Target, the UPF0125 protein HOH24_07850 from Gammaproteobacteria: MSEPTITVEVAYALPNCQHVEVLQLARGVTAREALALSGLPAGFPEIDVQGCPLGVFGRRVNDDCVLQSGDRLEIYRPLTNNPRETRRRLAAEGKMKSSIAKAAEKRR

Starting design, a 64-residue minibinder: GLEIKELIIEIEAESEEELEEEIQMRLNFKLGLLSDSRIVSIEIEYFEKDGKYSANLTFYYIPQ

Structure prediction before any mutation:
Amino acid sequence: MSEPTITVEVAYALPNCQHVEVLQLARGVTAREALALSGLPAGFPEIDVQGCPLGVFGRRVNDDCVLQSGDRLEIYRPLTNNPRETRRRLAAEGKMKSSIAKAAEKRR
Amino acid sequence: GLEIKELIIEIEAESEEELEEEIQMRLNFKLGLLSDSRIVSIEIEYFEKDGKYSANLTFYYIPQ
Repeated sequence: MSEPTITVEVAYALPNCQHVEVLQLARGVTAREALALSGLPAGFPEIDVQGCPLGVFGRRVNDDCVLQSGDRLEIYRPLTNNPRETRRRLAAEGKMKSSIAKAAEKRR
Repeated sequence: GLEIKELIIEIEAESEEELEEEIQMRLNFKLGLLSDSRIVSIEIEYFEKDGKYSANLTFYYIPQ
């Protein structure tokens, strides 16, 4: 028997902290609905409840994505005017590496 | 314990510009989510898959 509710996390992360809310929601709830039902918009007025980018476990999802029990809905902040600053800072600290996967493309 | 953990996120987009934006947005989010952990290193590996621009974003970290 399917349970009538599911448990989801709704997470909003700032540069030095995170805010996570655990919700019991009706089966069939979508990503956008879950955000609107959470307490995050009241606590963070800058969140564009109808338009902010959303993800689940690091994958972007459409508003109509139906959540599953155990999902973590991620509420992304829009990018700033200097979107690569974080990568540059991490590289300067020796913590960032980038590469192109040659093996996946087969050597010719 | 004090063992290094690995988190891998596959990101894909329809263009290189969109891919870079997605990478940056997910990087910003995960750094905040892992703010209580010690970040050892972060790797971005670019590749193409099924006609899409893709990357693996990997975090190596020590949880608190």

The site had two parts. The binder's first helix lay across target strand residues A11, A13, E74 and Y76, neighbouring loops, and a helical stretch around R87. The binder's second strand paired, backbone to backbone, with the target segment from K95 to A101.

All structures and outcomes here were computed, and none was confirmed by experiment. Mutations always refer to the binder, and each round was compared with the template, meaning the best design up to that point.

## Round 1: L27D

Helix residue L27 rested against target T86, R87, L90 and M96. Aspartate in its place was predicted to destabilize the complex. No reliable binding arrangement emerged, probably because a short, charged side chain was a poor partner for the greasy L90 and M96, even with an arginine nearby.

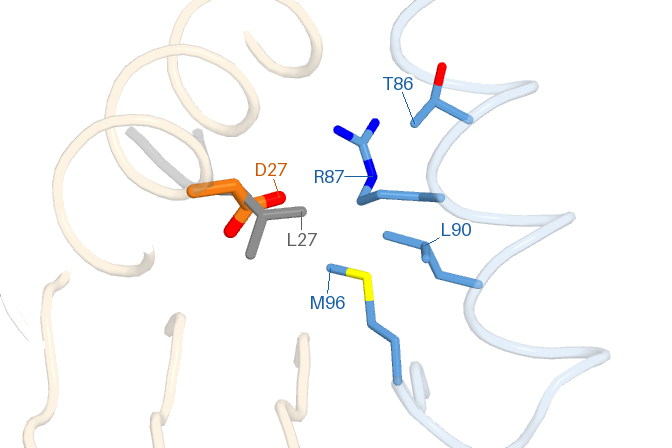
L27D, with the old side chain gray, the new one orange, and target T86, R87, L90 and M96 blue. These views use one predicted model apiece and draw its polar contacts as dashes; some don't hold up in repeat predictions, and the text doesn't count them.

## Round 2: I44Y

On the pairing strand, I44 touched target M96 and made backbone hydrogen bonds with K97 and S99. The tyrosine variant scored below the template and could not be placed with confidence. Its ring may have been too bulky to fit beside the paired strands.

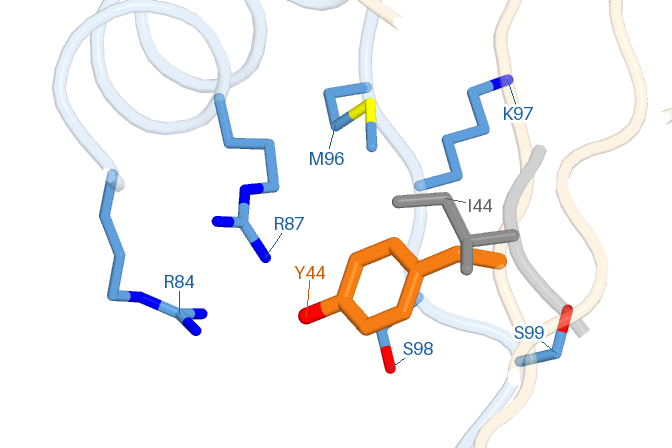
I44Y beside target R87, M96, K97 and S99.

## Round 3: I44L

The same isoleucine, lying against target M96, next became leucine. The score was essentially unchanged, and I44 stayed. Leucine preserved the strand pairing and the M96 contact while also reaching target R87 and S98, suggesting that either medium-sized aliphatic residue could fill this space.

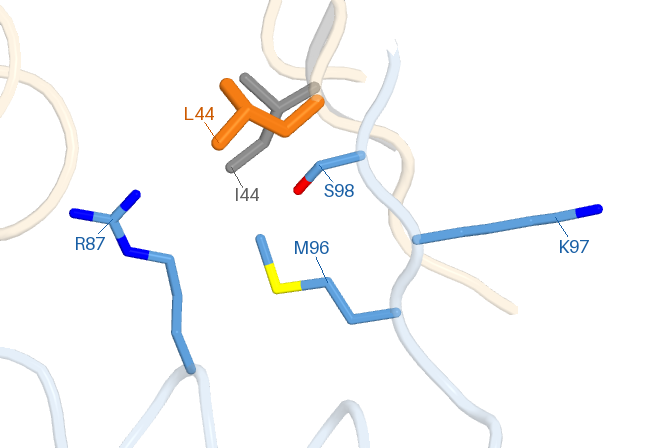
I44L with target R87, M96, K97 and S98.

## Round 4: F29A

F29 extended from the helix onto target A11, A13, E74 and Y76. Cutting it back to alanine was expected to hurt badly. The prediction gave no trustworthy complex, plausibly because a methyl group left bare the broad patch that the ring had covered.

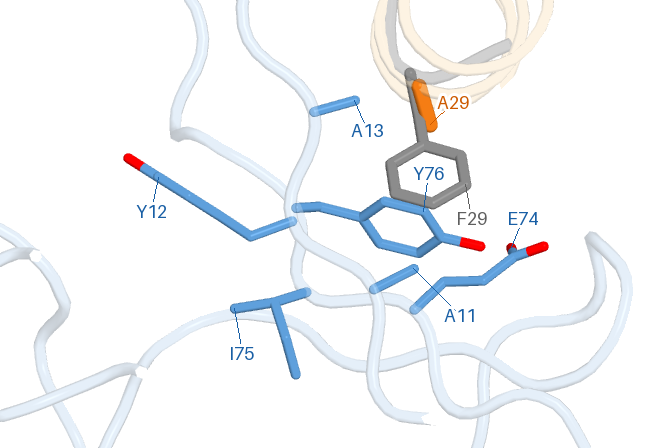
F29A laid onto the template's pose, near target A11, A13, E74 and Y76.

## Round 5: M25K/F29K/I44A

M25 lay against target P53, R60 and Y76, F29 covered the A11/A13 patch, and I44 met M96. The triple mutant scored far below the template, with no dependable placement. Putting charges at two packing positions while shrinking a third likely removed much of the hydrophobic contact, although the individual costs could not be separated.

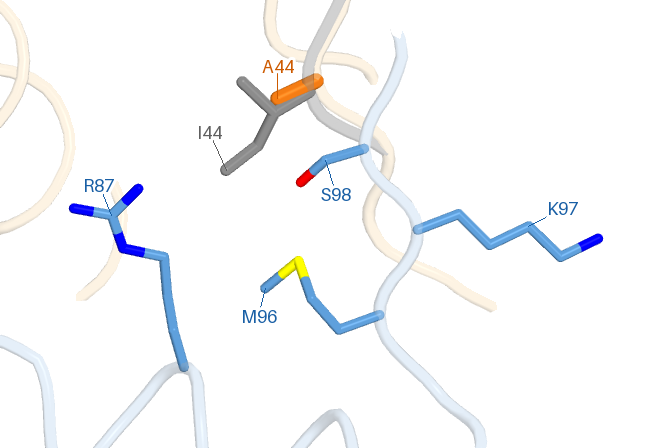
I44A overlaid on the template's pose, with target R87, M96, K97 and S98.

## Round 6: G32K

G32, in the helix, only grazed target A13, L14, P15, C17 and Q18. Lysine was predicted to diminish binding sharply, and the binder's position became uncertain. The helix probably passed too close to the target here to accommodate a long side chain. A glycine with little contact can still matter by being small.

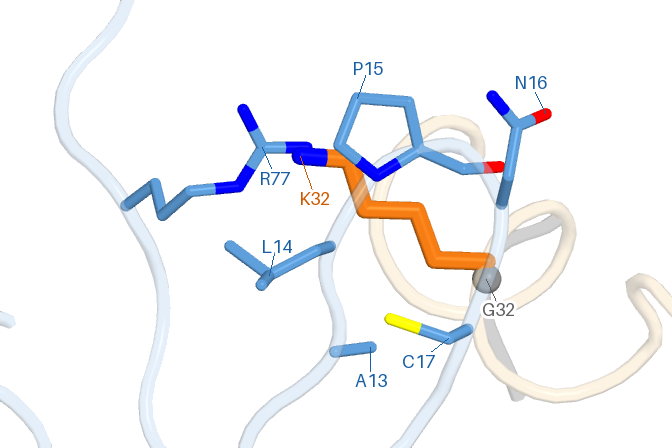
G32K superimposed on the template's pose, near target A13, L14, P15 and C17.

## Round 7: F29M

Methionine replaced the ring that sat on target A11, A13, E74 and Y76. This variant underperformed heavily in silico and yielded no convincing complex. Hydrophobicity alone was apparently insufficient, and the patch seemed to need the flat, rigid shape of phenylalanine.

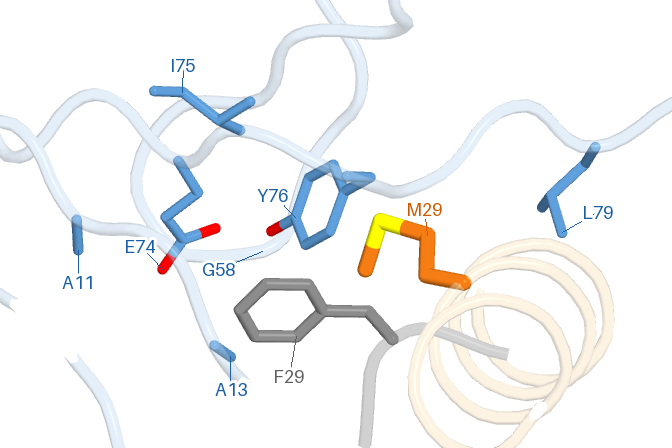
F29M among target A11, A13, E74 and Y76.

## Round 8: L33M

L33 made a hydrogen bond from its backbone to target Q18. Methionine was predicted to stabilize the complex greatly, and this variant became the template. M33 kept that bond and added packing against target A11, A13 and Q18. Elsewhere, the backbone of binder N28 gained a hydrogen bond to target R77, while binder L27 lost touch with T86. The longer, unbranched side chain likely reached a surface that leucine could not, extending the patch covered by F29.

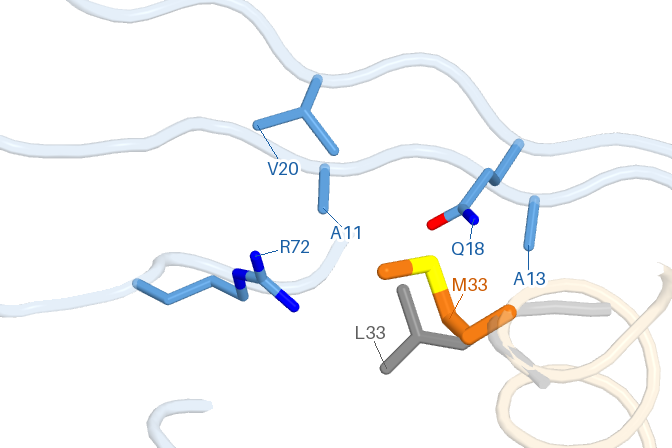
L33M with target A11, A13, Q18 and V20.

## Round 9: Q24N/R26Q/I39P

Q24 touched target L79 and P83 and hydrogen-bonded to R87 and the P83 backbone. Binder R26 bonded to the target's G58 backbone and leaned on R60 and Y76, while I39 merely brushed target K95. Together, the mutations were expected to hurt substantially.

N24 lost L79 and the backbone bond, Q26 held on to G58 and Y76 but left R60, and binder E20 lost its salt bridge with target R84. Shorter reach at position 24 may have contributed, as may a proline within a strand, but neither was tested alone.

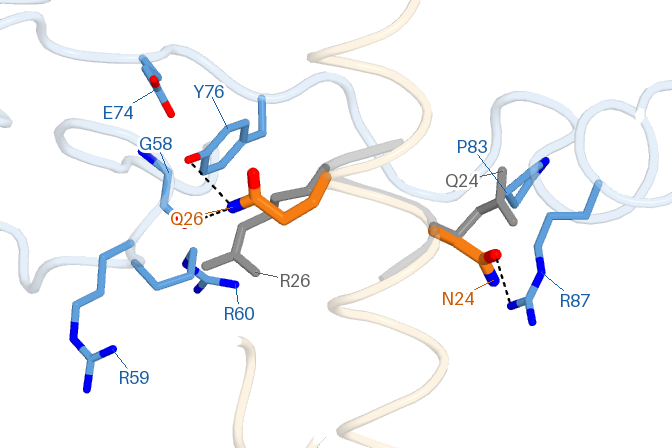
Q24N and R26Q near target G58, R60, Y76, P83 and R87.

## Round 10: E17R

Helix residue E17 had no consistent contact with the target. Reversing its charge left the score about level, so the template was retained. Arginine found no steady partner either, which suggested that the position lay outside the working interface.

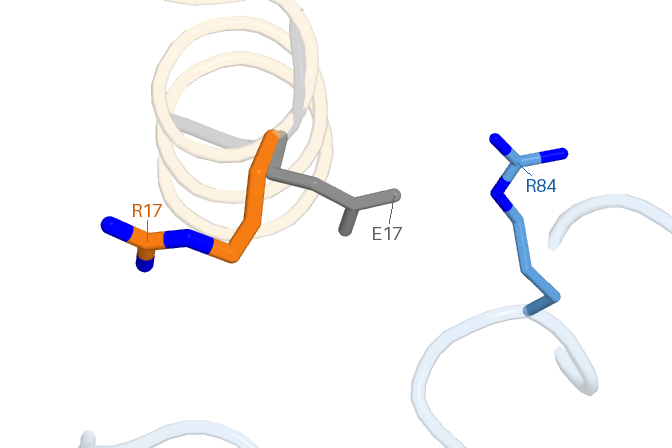
E17R and target R84.

## Round 11: R26N/F29Y/E48F

R26 contacted target G58, R60 and Y76, F29 occupied the A11/A13 patch, and E48 skimmed target A104, R107 and R108. The combination was predicted to destabilize the complex severely, and no arrangement was credible. Tyrosine's hydroxyl may have fitted poorly at position 29, consistent with that site's earlier sensitivity, though the other mutations could share the blame.

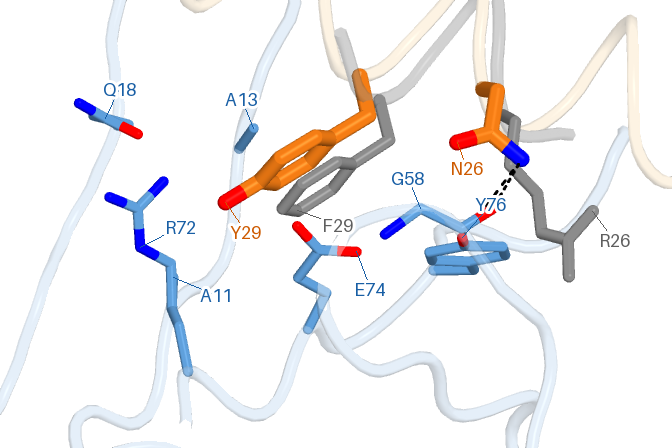
F29Y and R26N with target A11, A13, G58, E74 and Y76.

## Round 12: Q24E/M25L/E48K

Q24 engaged target L79, P83 and R87, M25 rested on target P53 and Y76, and E48 sat at the fringe. This variant outperformed the template in silico, and all three mutations were carried forward.

E24 formed a salt bridge with target R87 and hydrogen bonds to the T86 side chain and the backbone of E85 and T86. L25 retained P53 and Y76 and added target L79, while K48 had no stable contact. A carboxylate suits the exposed backbone amides at the start of a helix, especially beside an arginine, so E24 offered a plausible explanation. The gain nevertheless belonged to the set.

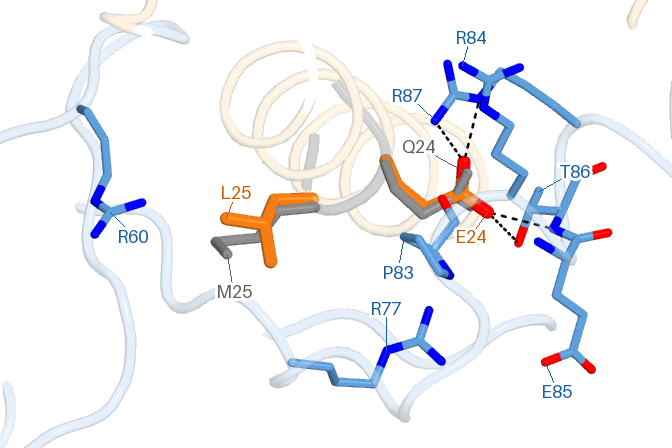
Q24E and M25L near target P83, R84, E85, T86 and R87.

## Round 13: E24V/L25M/F29M

E24 held the polar network around target T86 and R87, L25 touched target P53, Y76 and L79, and F29 covered its usual patch. The variant fell far below the template in score and had no reliable placement. F29M had been very costly alone and might have sufficed, although valine also lacked any means of making glutamate's side-chain bonds.

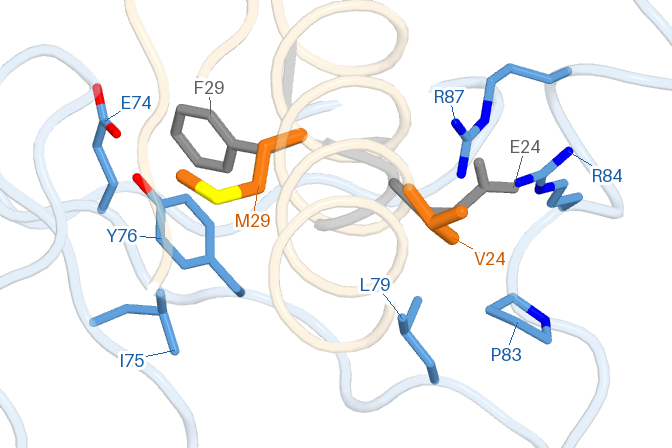
E24V and F29M laid onto the template's pose, with target E74, Y76, L79 and R87.

## Round 14: E24D/S35W/Y46M

E24 bonded to target E85, T86 and R87, and loop residue S35 touched target N16. Binder Y46 paired with target S99 and A101, contacted I100 and hydrogen-bonded to R87. These mutations were predicted to diminish binding.

D24 formed salt bridges with R84 and R87 but lost the bonds to E85 and T86. M46 kept only the strand pairing, and W35 spread over target N16, C17 and Q18. That added loop contact apparently failed to offset the shorter acid, the missing tyrosine, or both.

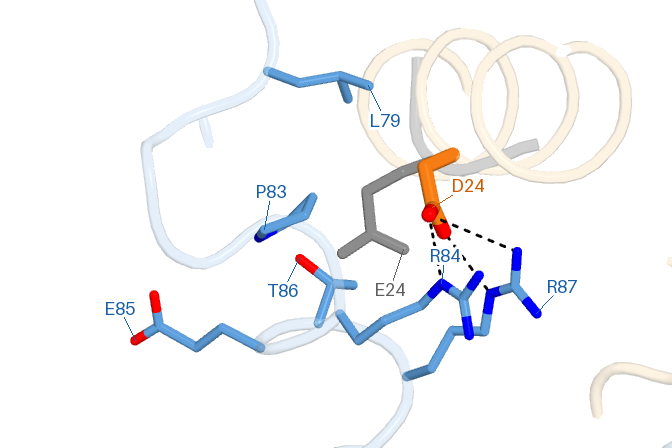
E24D beside target L79, R84, E85, T86 and R87.

## Round 15: K30Y

K30, in the helix, formed a salt bridge with target E74. Tyrosine was predicted to boost binding and entered the template. Y30 hydrogen-bonded to E74, lay against target G58 and bonded to its backbone. Binder S35 also gained a bond to the target's N16 backbone, though M33 lost its bond to Q18. Glycine leaves its backbone accessible to a flat ring, so packing plus hydrogen bonding probably outweighed the lost ion pair.

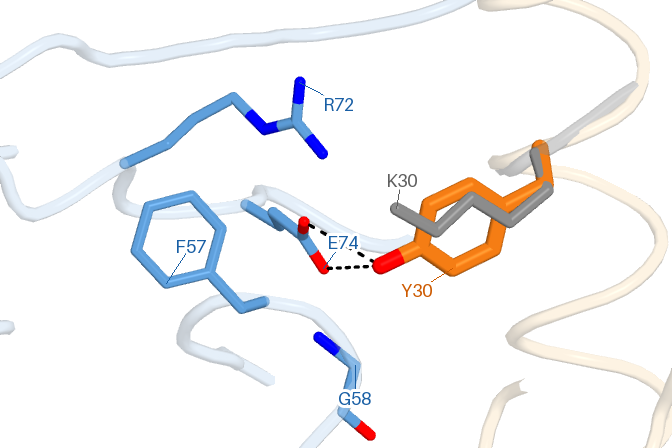
K30Y with target F57, G58, R72 and E74.

## Round 16: E22R/M33F/I42W

E22 made a salt bridge with target R60, and M33 contacted target A11, A13 and Q18. Binder I42 touched target L90 and M96 while pairing with K95 and K97. The triple mutant underperformed by a wide margin in silico, leaving no well-defined complex. Repulsion from R60 and crowding by either larger ring were all possible causes.

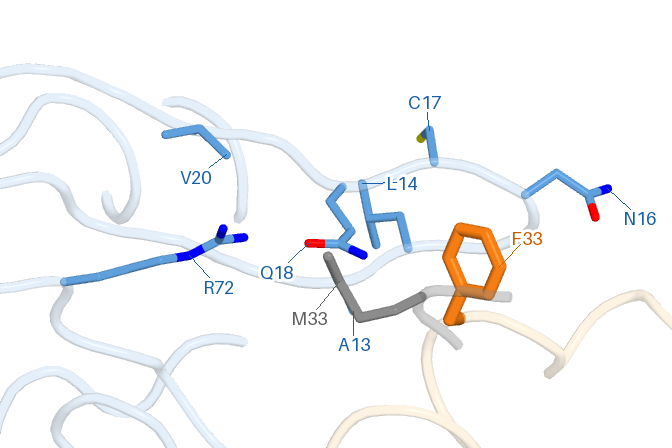
M33F near target A13, Q18, V20 and R72.

## Round 17: D36N

Loop residue D36 made only glancing contact with target Q18. Asparagine was expected neither to help nor to hurt, and was not kept. N36 remained just as peripheral, and although binder M33 regained its backbone bond to Q18, that brought no evident benefit.

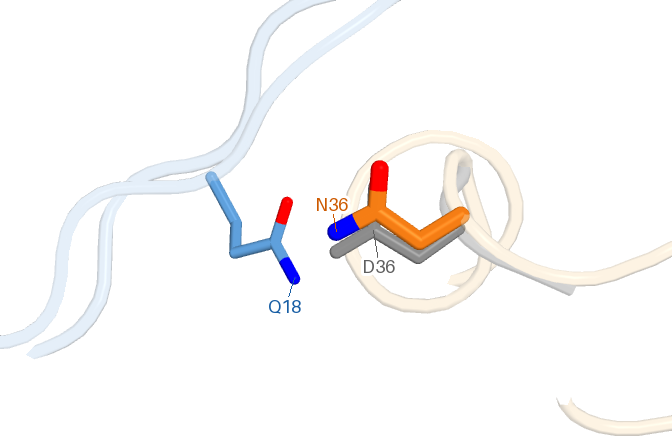
D36N and target Q18.

## What the predictions favored

The best design came from round 15, carried Q24E/M25L/K30Y/L33M/E48K, and scored far above the starting design.

Final sequence: GLEIKELIIEIEAESEEELEEEIELRLNFYLGMLSDSRIVSIEIEYFKKDGKYSANLTFYYIPQ

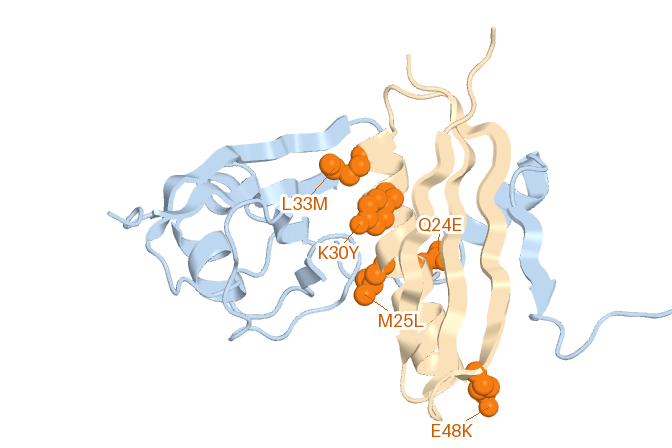
The final complex, with the target pale blue, the binder pale orange, and side chains that differ from the start as orange spheres.

The predictions favored a helix with a closely fitted hydrophobic face. That meant phenylalanine at 29 and methionine at 33 over target A11 and A13, leucine at 27 against target R87 and M96, and glycine at 32 where space appeared tight. Around this core, tyrosine at 30 linked target G58 and E74. Glutamate at 24, reaching target T86 and R87, and leucine at 25, on target P53, Y76 and L79, were favored as part of a set. Binder E20 and E22 complemented the target's arginines, though neither was tested alone.

On the strand, binder positions 42, 44 and 46 supplied the backbone pairing. Isoleucine or leucine suited 44, and the best design retained I42 and Y46. Positions 17 and 36 were indifferent to the mutations tried.

The clearest things to avoid were replacing F29, putting aspartate at 27 or lysine at 32, and placing tyrosine at 44. Shorter side chains at 24, proline at 39, arginine at 22 and large aromatics at 33 or 42 also appeared in poorly scoring designs, but only alongside other mutations.